The target is the replicative DNA helicase of Bacillaceae.

Target sequence: MNLAEKSFLGSLIKADYLLKDTVIQPEQLESTRHQKLMRRMVELKRAGKNIDLISLTTLPDLESFGGMSYLAELLSYADLEKFDGTEKLILELWKEREKRNILTRAAMNDWEIVKVIAELDKTNQSKNEAV

Starting antibody Fv, numbered sequentially along each chain: VH: QVQLVQSGAEVKKPGASVKVSCKAFGYTLISYMIHWVRQAPGQGLEWVGWIYPYSGNTNYAQKFQGRVTMTRDTSISTAYMELSRLRSDDTAVYYCARGSLIHDHLDIWGQGTMVTVSS VL: DIQMTQSPSSVSASVGDRVTIACRASESISNELNWYQQRPGKAPQLLIYAASTLQSGVPSRFSGSGSGTDFTLTINSLQPEDFATYYCQQEYKGPLTFGGGTKLEIK

Co-folded model of the target and the binder:
Amino acid sequence: MNLAEKSFLGSLIKADYLLKDTVIQPEQLESTRHQKLMRRMVELKRAGKNIDLISLTTLPDLESFGGMSYLAELLSYADLEKFDGTEKLILELWKEREKRNILTRAAMNDWEIVKVIAELDKTNQSKNEAV
Amino acid sequence: QVQLVQSGAEVKKPGASVKVSCKAFGYTLISYMIHWVRQAPGQGLEWVGWIYPYSGNTNYAQKFQGRVTMTRDTSISTAYMELSRLRSDDTAVYYCARGSLIHDHLDIWGQGTMVTVSS
Amino acid sequence: DIQMTQSPSSVSASVGDRVTIACRASESISNELNWYQQRPGKAPQLLIYAASTLQSGVPSRFSGSGSGTDFTLTINSLQPEDFATYYCQQEYKGPLTFGGGTKLEIK
């Protein structure tokens, strides 16, 4: 179970201004449920709405996120003091997943070694800007 | 390497429609917003709207509501802006530009597409 | 809608000069103010976002300051390639709005 992603998302629910500050892109989360939830948070914010339990429980696909009980669970993992550290951990875990994906694609497509090295270097040196 | 490439110049009659394309290279289209901004000859910049390519959701400036439609085809990493019922004061260069999911500073711009509307 | 007023509308300066361009918002926009450079015949390019943060690759002679309603762009030691029109833009509240531009001409 990905505690870092739960803490990250719970912190966004608790303090929605953090969405403007975060360097984590939705696709950098491992859980597809969490990616979808974060993309819904983006949509709410762009619609001028707060991100909180009230607004999230009105989403038509709420049950796909585990319903109200899962949102409450996420909120219980919120930790605003550790938010920056949580983001750093999520990014490092994403980099490790991307390296594995690069090696799998390289093997399946018989990539030249120089292309493999170039793609791995890009992933290692990735830096995010605020969302 | 990261760039937005737009379709070529268009000449239209009043009352016609125009559809401009904007193809993204070197990044994942659905990870960013695409904004459209226009500039009449010798004039300043005017925001037309944005599209969120992931969902297809759009937001248009009130001035363009009912005449503009923004779409995308994620399979070819391309966004589109269509402007209908053209009039002479729609003559402008139309830019697509990339913004982040939450912030609206536009860090990558297409080269622009000149649309001329003349009778 | 938030109106953005730039001044001056044009300025002539010499290479090596320090130039300051002002931008005023019709209501407080916090620090959500961006600056763009547009060279003749080219697309705009982002210079500064969040009032004072330089975009990657922008020379350090460019700086931005301000918050609330009053913002400035400063170019220290003007270079020939800085001949362009400069626009401010707010992102505090939709619709996004730009200033009218400041044309910088090299003497």
């Amino acid at each position: 179970m990905n505690l870092a992603e739960k803490s990250f998302l719970g912190s966004l629910i608790k303090a929605d201004y953090l969405l403007k500050d975060t360097v984590i892109q939705p696709e950098q989360l491992e859980s597809t449920r969490h990616q979808k939830l974060m993309r819904r948070m983006v949509e709410l914010k762009r619609a001028g709405k707060n991100i909180d339990l009230i607004s999230l429980t009105t989403l038509p696909d709420l049950e796909s996120f585990g319903g109200m009980s899962y949102l409450a669970e996420l909120l219980s993992y919120a930790d605003l003091e550790k938010f920056d550290g949580t983001e750093k951990l999520i990014l490092e875990l994403w980099k490790e997943r991307e390296k594995r994906n690069i090696l799998t694609r390289a093997a399946m497509n018989d990539w030249e070694i120089v292309k493999v090295i170039a793609e791995l270097d890009k992933t290692n040196q990735s830096k995010n800007e605020a969302v | 390497q990261v760039q937005l490439v737009q379709s070529g110049a268009e000449v239209k009659k009043p009352g016609a429609s125009v559809k401009v394309s904007c193809k993204a290279f070197g990044y994942t289209l659905i990870s960013y917003m695409i904004h459209w901004v226009r500039q009449a000859p010798g004039q300043g910049l005017e925001w037309v709207g944005w599209i969120y390519p992931y969902s297809g959701n759009t937001n248009y400036a009130q001035k363009f509501q009912g005449r503009v439609t923004m779409t995308r085809d994620t399979s070819i990493s391309t966004a589109y802006m269509e402007l209908s019922r053209l009039r002479s004061d729609d003559t402008a260069v139309y830019y697509c530009a990339r913004g982040s999911l939450i912030h609206d500073h536009l860090d990558i711009w297409g080269q622009g597409t000149m649309v001329t509307v003349s009778s | 809608d938030i109106q953005m007023t730039q001044s001056p509308s044009s300025v002539s300066a010499s290479v090596g000069d320090r130039v300051t361009i002002a931008c005023r918002a019709s209501e407080s926009i916090s620090n959500e103010l961006n600056w763009y450079q547009q060279r003749p015949g080219k697309a705009p390019q982002l210079l500064i976002y969040a009032a004072s943060t330089l975009q990657s690759g922008v020379p350090s002679r460019f700086s931005g300051s301000g918050s609330g309603t009053d913002f400035t762009l400063t170019i220290n030691s003007l270079q020939p390639e800085d001949f362009a029109t400069y626009y401010c833009q707010q992102e505090y509240k939709g619709p996004l709005t730009f200033g009218g531009g400041t044309k910088l001409e090299i003497k």

All structures and binding outcomes here are computed predictions, and none has been measured.

## Mutant 1

True or false: VH S31R+Y52I+L101F makes the antibody a weaker binder of the helicase.

Prediction: True, it becomes far weaker. In the starting design, which remains the current lead, VH S31 hydrogen-bonds to target E27, VH Y52 rests against target V42 and E43, and VH L101 nestles among target P26, V42 and V131. The mutant cannot be placed reliably on the target, and no single edit can be blamed.

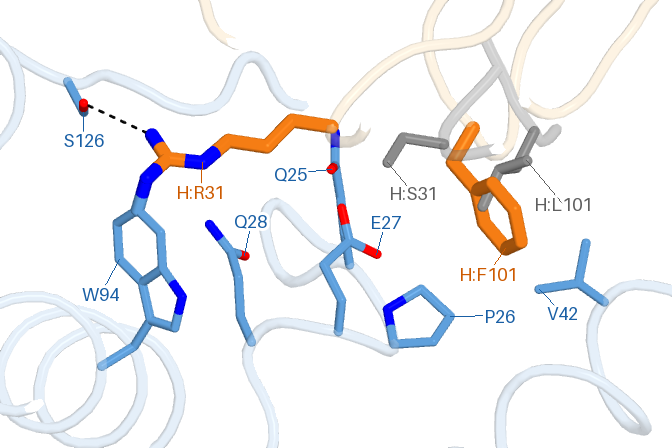
VH L101F and S31R, with old side chains in gray, new ones in orange, and target residues including P26, E27 and V42 in blue. Only one of the repeated predictions is pictured each time, with dashes for its possible hydrogen bonds; the description keeps to bonds found in a majority of the models.

## Mutant 2

True or false: with VH D104E, the antibody no longer binds as well as the current lead.

Prediction: True, it binds much less well. VH D104, in CDR-H3, forms a salt bridge with target R46. Glutamate keeps the charge but yields no dependable model of the complex, suggesting that its extra methylene puts the carboxylate out of position.

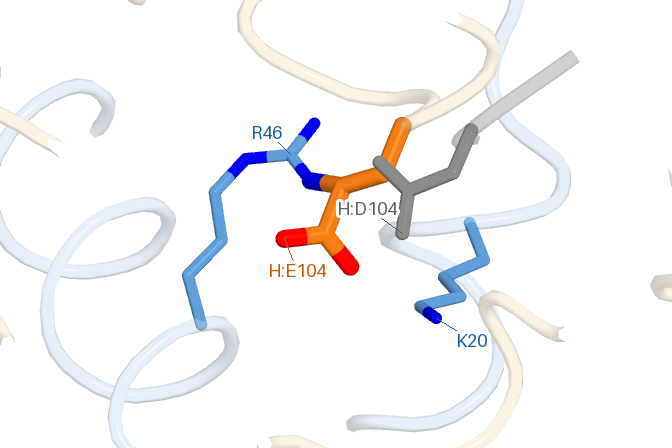
VH D104E with target K20 and R46.

## Mutant 3

With VH S55N, does the antibody become less sticky toward the target?

Prediction: Yes, less sticky. VH S55, in CDR-H2, only grazes target E43. With asparagine the binding arrangement is uncertain, and so faint an original contact does little to explain the decline.

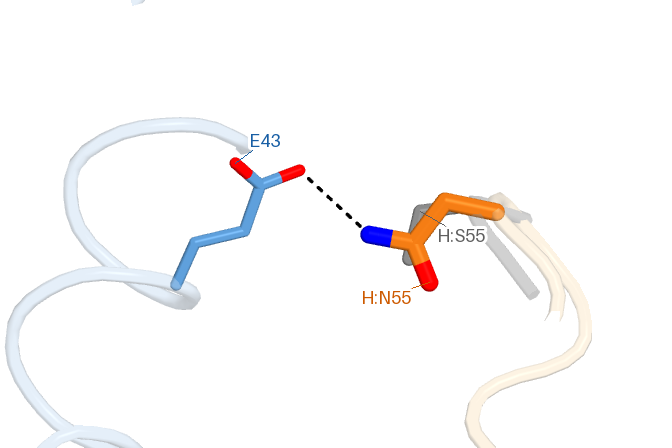
VH S55N with target E43.

## Mutant 4

Does VH I102L weaken or strengthen binding?

Prediction: It strengthens binding greatly, and this mutant becomes the current lead. VH I102, in CDR-H3, lies against target L19, K20, V42, K45 and V131. Leucine trades the V42 and K45 contacts for one with target R46 and keeps the rest, including a backbone-to-backbone hydrogen bond with V131. Moving the branch away from the backbone may let a hydrophobic group of the same size fit better.

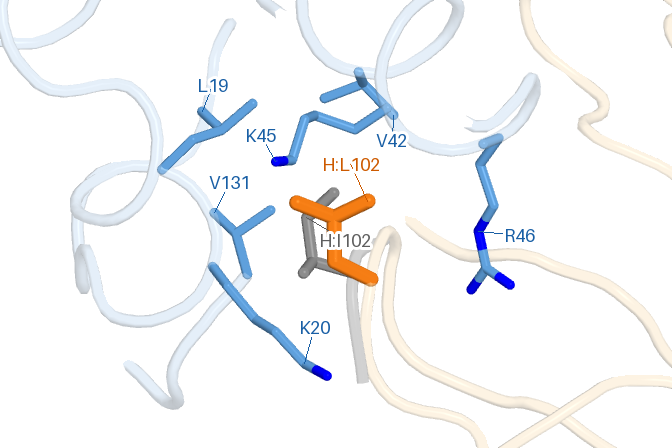
VH I102L with target L19, K20, V42, K45, R46 and V131.

## Mutant 5

Before VH D104Q goes on the order sheet, does it hurt binding?

Prediction: Yes, binding suffers badly. Glutamine can form hydrogen bonds but lacks the charge for a salt bridge to target R46, and no credible bound structure emerges. Since glutamate also fared poorly, length may matter as well as charge.

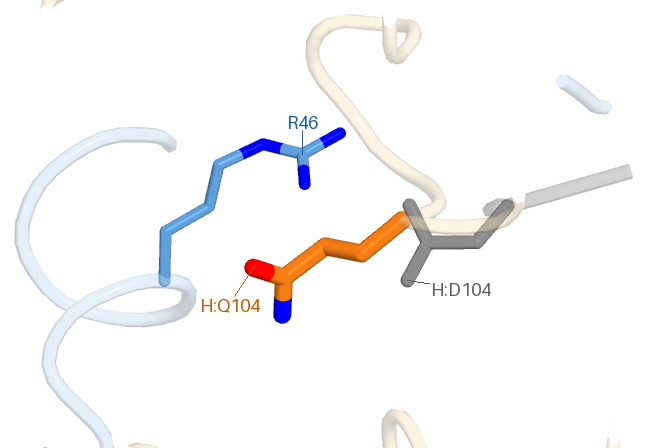
VH D104Q with target R46.

## Mutant 6

If we introduce VH M33V, should we expect the antibody to improve?

Prediction: No, expect a decline. Both side chains touch target R46 from CDR-H1. With valine, however, R46 loses its hydrogen bond to the VH S100 backbone and its contact with VH L102. The longer methionine may hold the arginine where CDR-H3 can reach it.

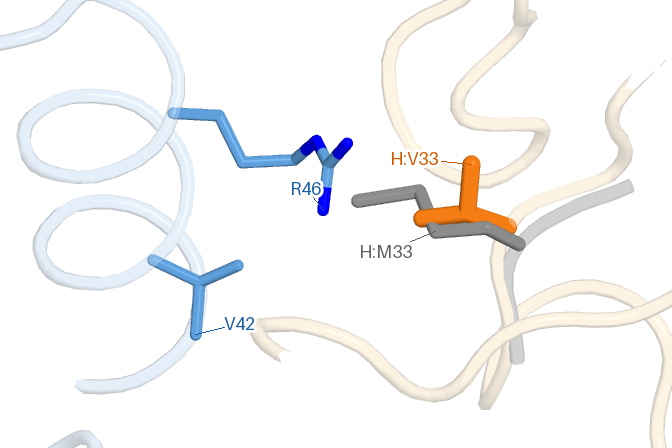
VH M33V with target V42 and R46.

## Mutant 7

True or false: VH S100D makes the antibody a weaker binder.

Prediction: True, it becomes much weaker. VH S100 hydrogen-bonds to the backbone of target V131 and, through its own backbone, to target R46. The mutant's placement is unreliable. One possible reason is that aspartate brings negative charge toward target E129 and the end of the modelled chain.

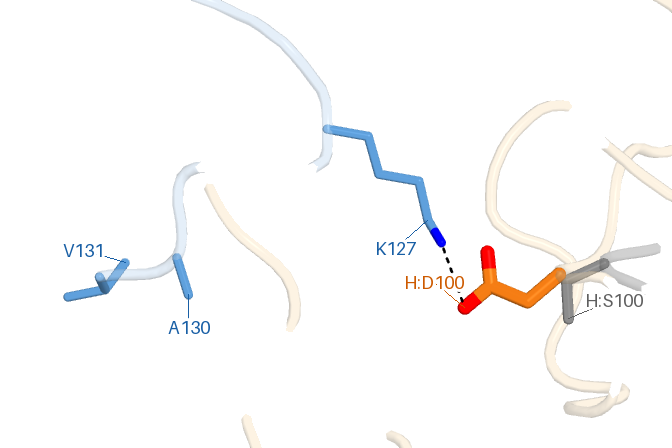
VH S100D with target K127, A130 and V131.

## Mutant 8

True or false: with VH D104W, the antibody no longer binds as well as the current lead.

Prediction: True, it binds far less well. A bulky, neutral ring replaces the small acid paired with target R46, leaving no well-defined complex. Lost charge and crowding could both contribute.

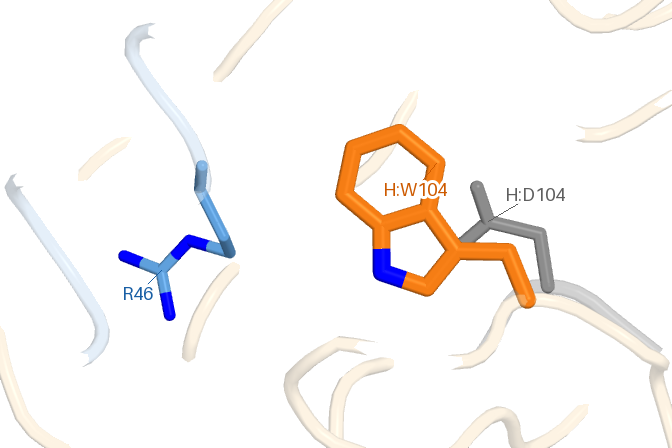
VH D104W with target R46.

## Mutant 9

Does VH L101V leave the antibody less sticky toward the helicase?

Prediction: Yes, much less sticky. VH L101 fills space between target P26, V42 and V131 while its backbone hydrogen-bonds to target R46. The new contacts cannot be assigned with confidence, but valine is shorter and branches earlier, so it probably fits this hydrophobic patch poorly.

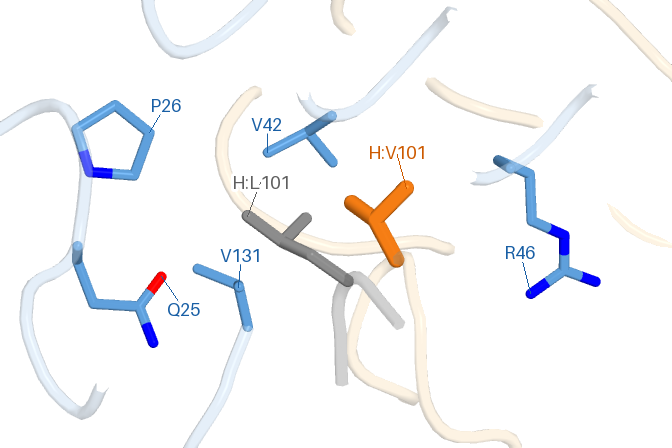
VH L101V with target P26, V42, R46 and V131.

## Mutant 10

Does VH I30Q+S31D+N57K weaken or strengthen binding?

Prediction: It strengthens binding, and these edits join VH I102L in the current lead. VH D31 gives up serine's hydrogen bond to target E27 and gains a salt bridge with target R39, though it sits against the like-charged E27. VH K57 leans on target E43, which asparagine hardly reached. Backbone hydrogen bonds are lost between VH position 30 and target R39, and between VH S100 and target R46. The new contacts plausibly outweigh these costs, but no edit can be credited alone.

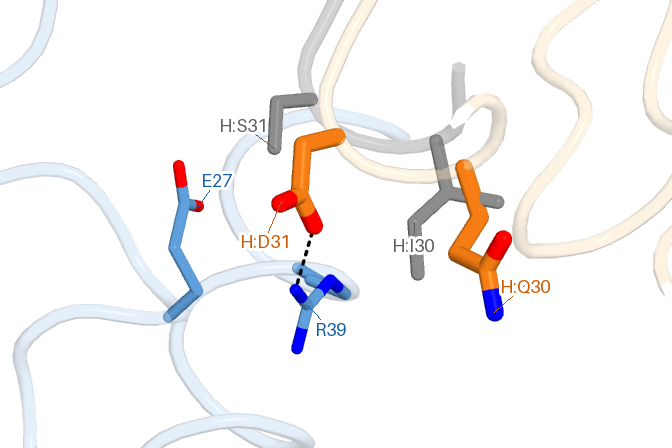
VH S31D and I30Q with target E27 and R39.

## Mutant 11

Before we order VH D31S+S55T+K57S, does it hurt binding?

Prediction: Yes, binding suffers. VH S31 recovers the hydrogen bond to target E27 but forfeits the salt bridge with target R39, and VH S57 scarcely reaches target E43. VH T55 keeps the hydrogen bond to E43 that serine makes in the current lead, and adds some packing. Losing the charged side chains is a likely cause, although the edits are not separated.

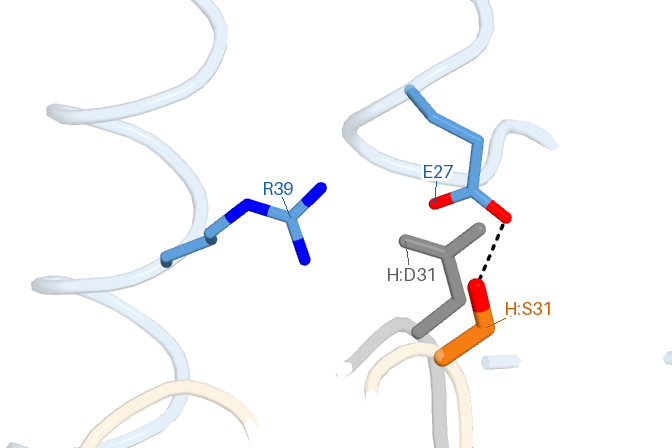
VH D31S with target E27 and R39.

## Mutant 12

If we introduce VH D104Y, should we expect an improvement?

Prediction: No, expect a steep decline. The salt bridge to target R46 is no longer possible, and the antibody finds no convincing position. Aromatic rings can stack on arginine, but here tyrosine appears no more able than tryptophan to replace a short acid.

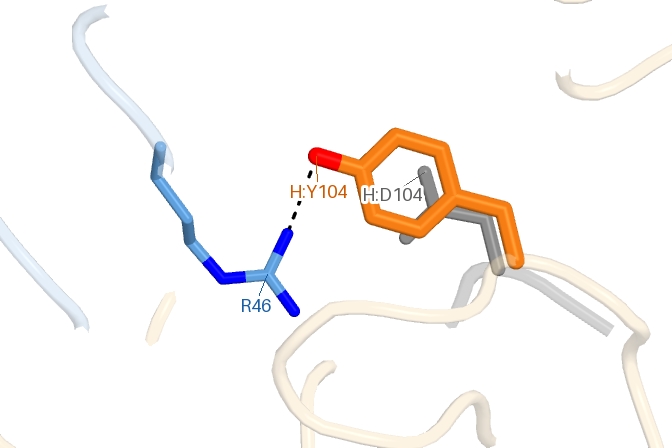
VH D104Y with target R46.

## Mutant 13

True or false: VH S100P makes the antibody a weaker binder.

Prediction: False, it becomes stronger, and the edit is carried into the current lead. Serine's hydrogen bond to target V131 goes, but the backbones of VH P100 and H103 now hydrogen-bond to target R46, and VH Y52 regains contact with target V42. Proline restricts the backbone and may settle CDR-H3 into a shape that suits the arginine.

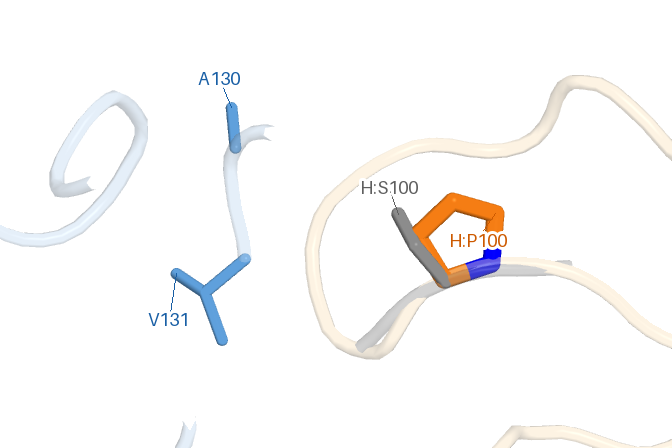
VH S100P with target A130 and V131.

## Mutant 14

True or false: with VH L102W, the antibody no longer binds as well as the current lead.

Prediction: True, it binds far less well. In the current lead, VH L102 is surrounded by target L19, K20, V42, K45, R46 and V131. Tryptophan gives no trustworthy bound structure and is probably too large for a site that distinguishes even leucine from isoleucine.

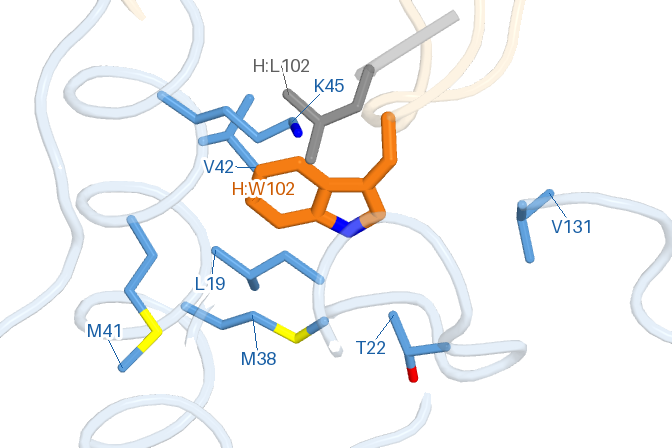
VH L102W with target residues including L19, V42, K45 and V131.

## Mutant 15

With VH S55G, does the antibody become less sticky toward the target?

Prediction: Yes, far less sticky. VH S55 hydrogen-bonds to target E43, whereas glycine merely brushes it. Losing the hydroxyl probably matters, and glycine may also loosen CDR-H2.

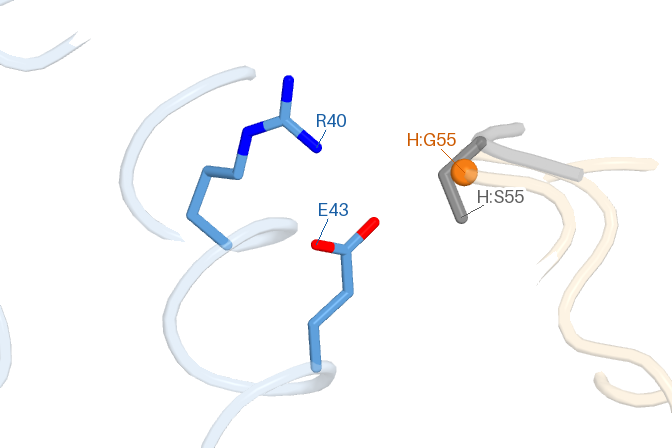
VH S55G with target R40 and E43.

## What the target wants

The best design overall is mutant 13, which carries VH I30Q+S31D+N57K+S100P+I102L and is predicted to bind far better than the starting antibody.

Its sequence: VH: QVQLVQSGAEVKKPGASVKVSCKAFGYTLQDYMIHWVRQAPGQGLEWVGWIYPYSGKTNYAQKFQGRVTMTRDTSISTAYMELSRLRSDDTAVYYCARGPLLHDHLDIWGQGTMVTVSS VL: DIQMTQSPSSVSASVGDRVTIACRASESISNELNWYQQRPGKAPQLLIYAASTLQSGVPSRFSGSGSGTDFTLTINSLQPEDFATYYCQQEYKGPLTFGGGTKLEIK

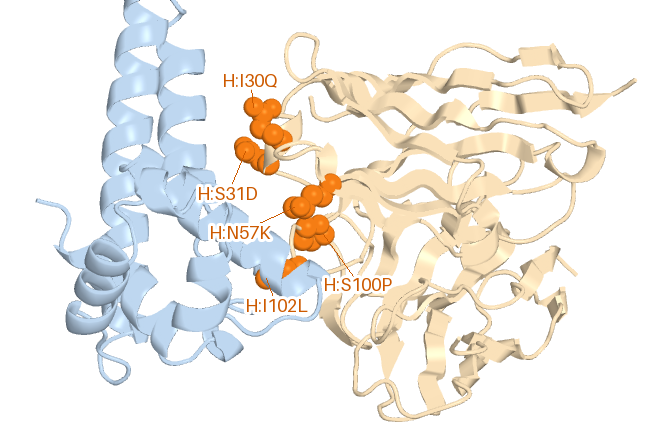
The whole final complex, with the target in pale blue, the antibody in pale orange, and side chains that differ from the start as orange spheres.

The predictions favor an interface carried by CDR-H3 and centered on target R46. They call for aspartate at VH 104 to pair with that arginine, proline at VH 100 in the loop whose backbone bonds to it, and methionine over valine at VH 33 to flank it. At VH 101 and 102, leucine best suits the hydrophobic surface formed by target L19, P26, V42 and V131.

Around this core, they favor a small hydroxyl side chain at VH 55 facing target E43. An acid at VH 31 near target R39 and lysine at VH 57 near E43 are favored as part of a set with VH Q30. VH W50, Y52, Y54 and H103 also contact the target, and VL E32 forms a salt bridge with target K20, but none is tested on its own.

The changes to avoid, according to these predictions, are longer, neutral or aromatic replacements at VH 104, aspartate at VH 100, valine at VH 101, tryptophan at VH 102, and glycine or asparagine at VH 55.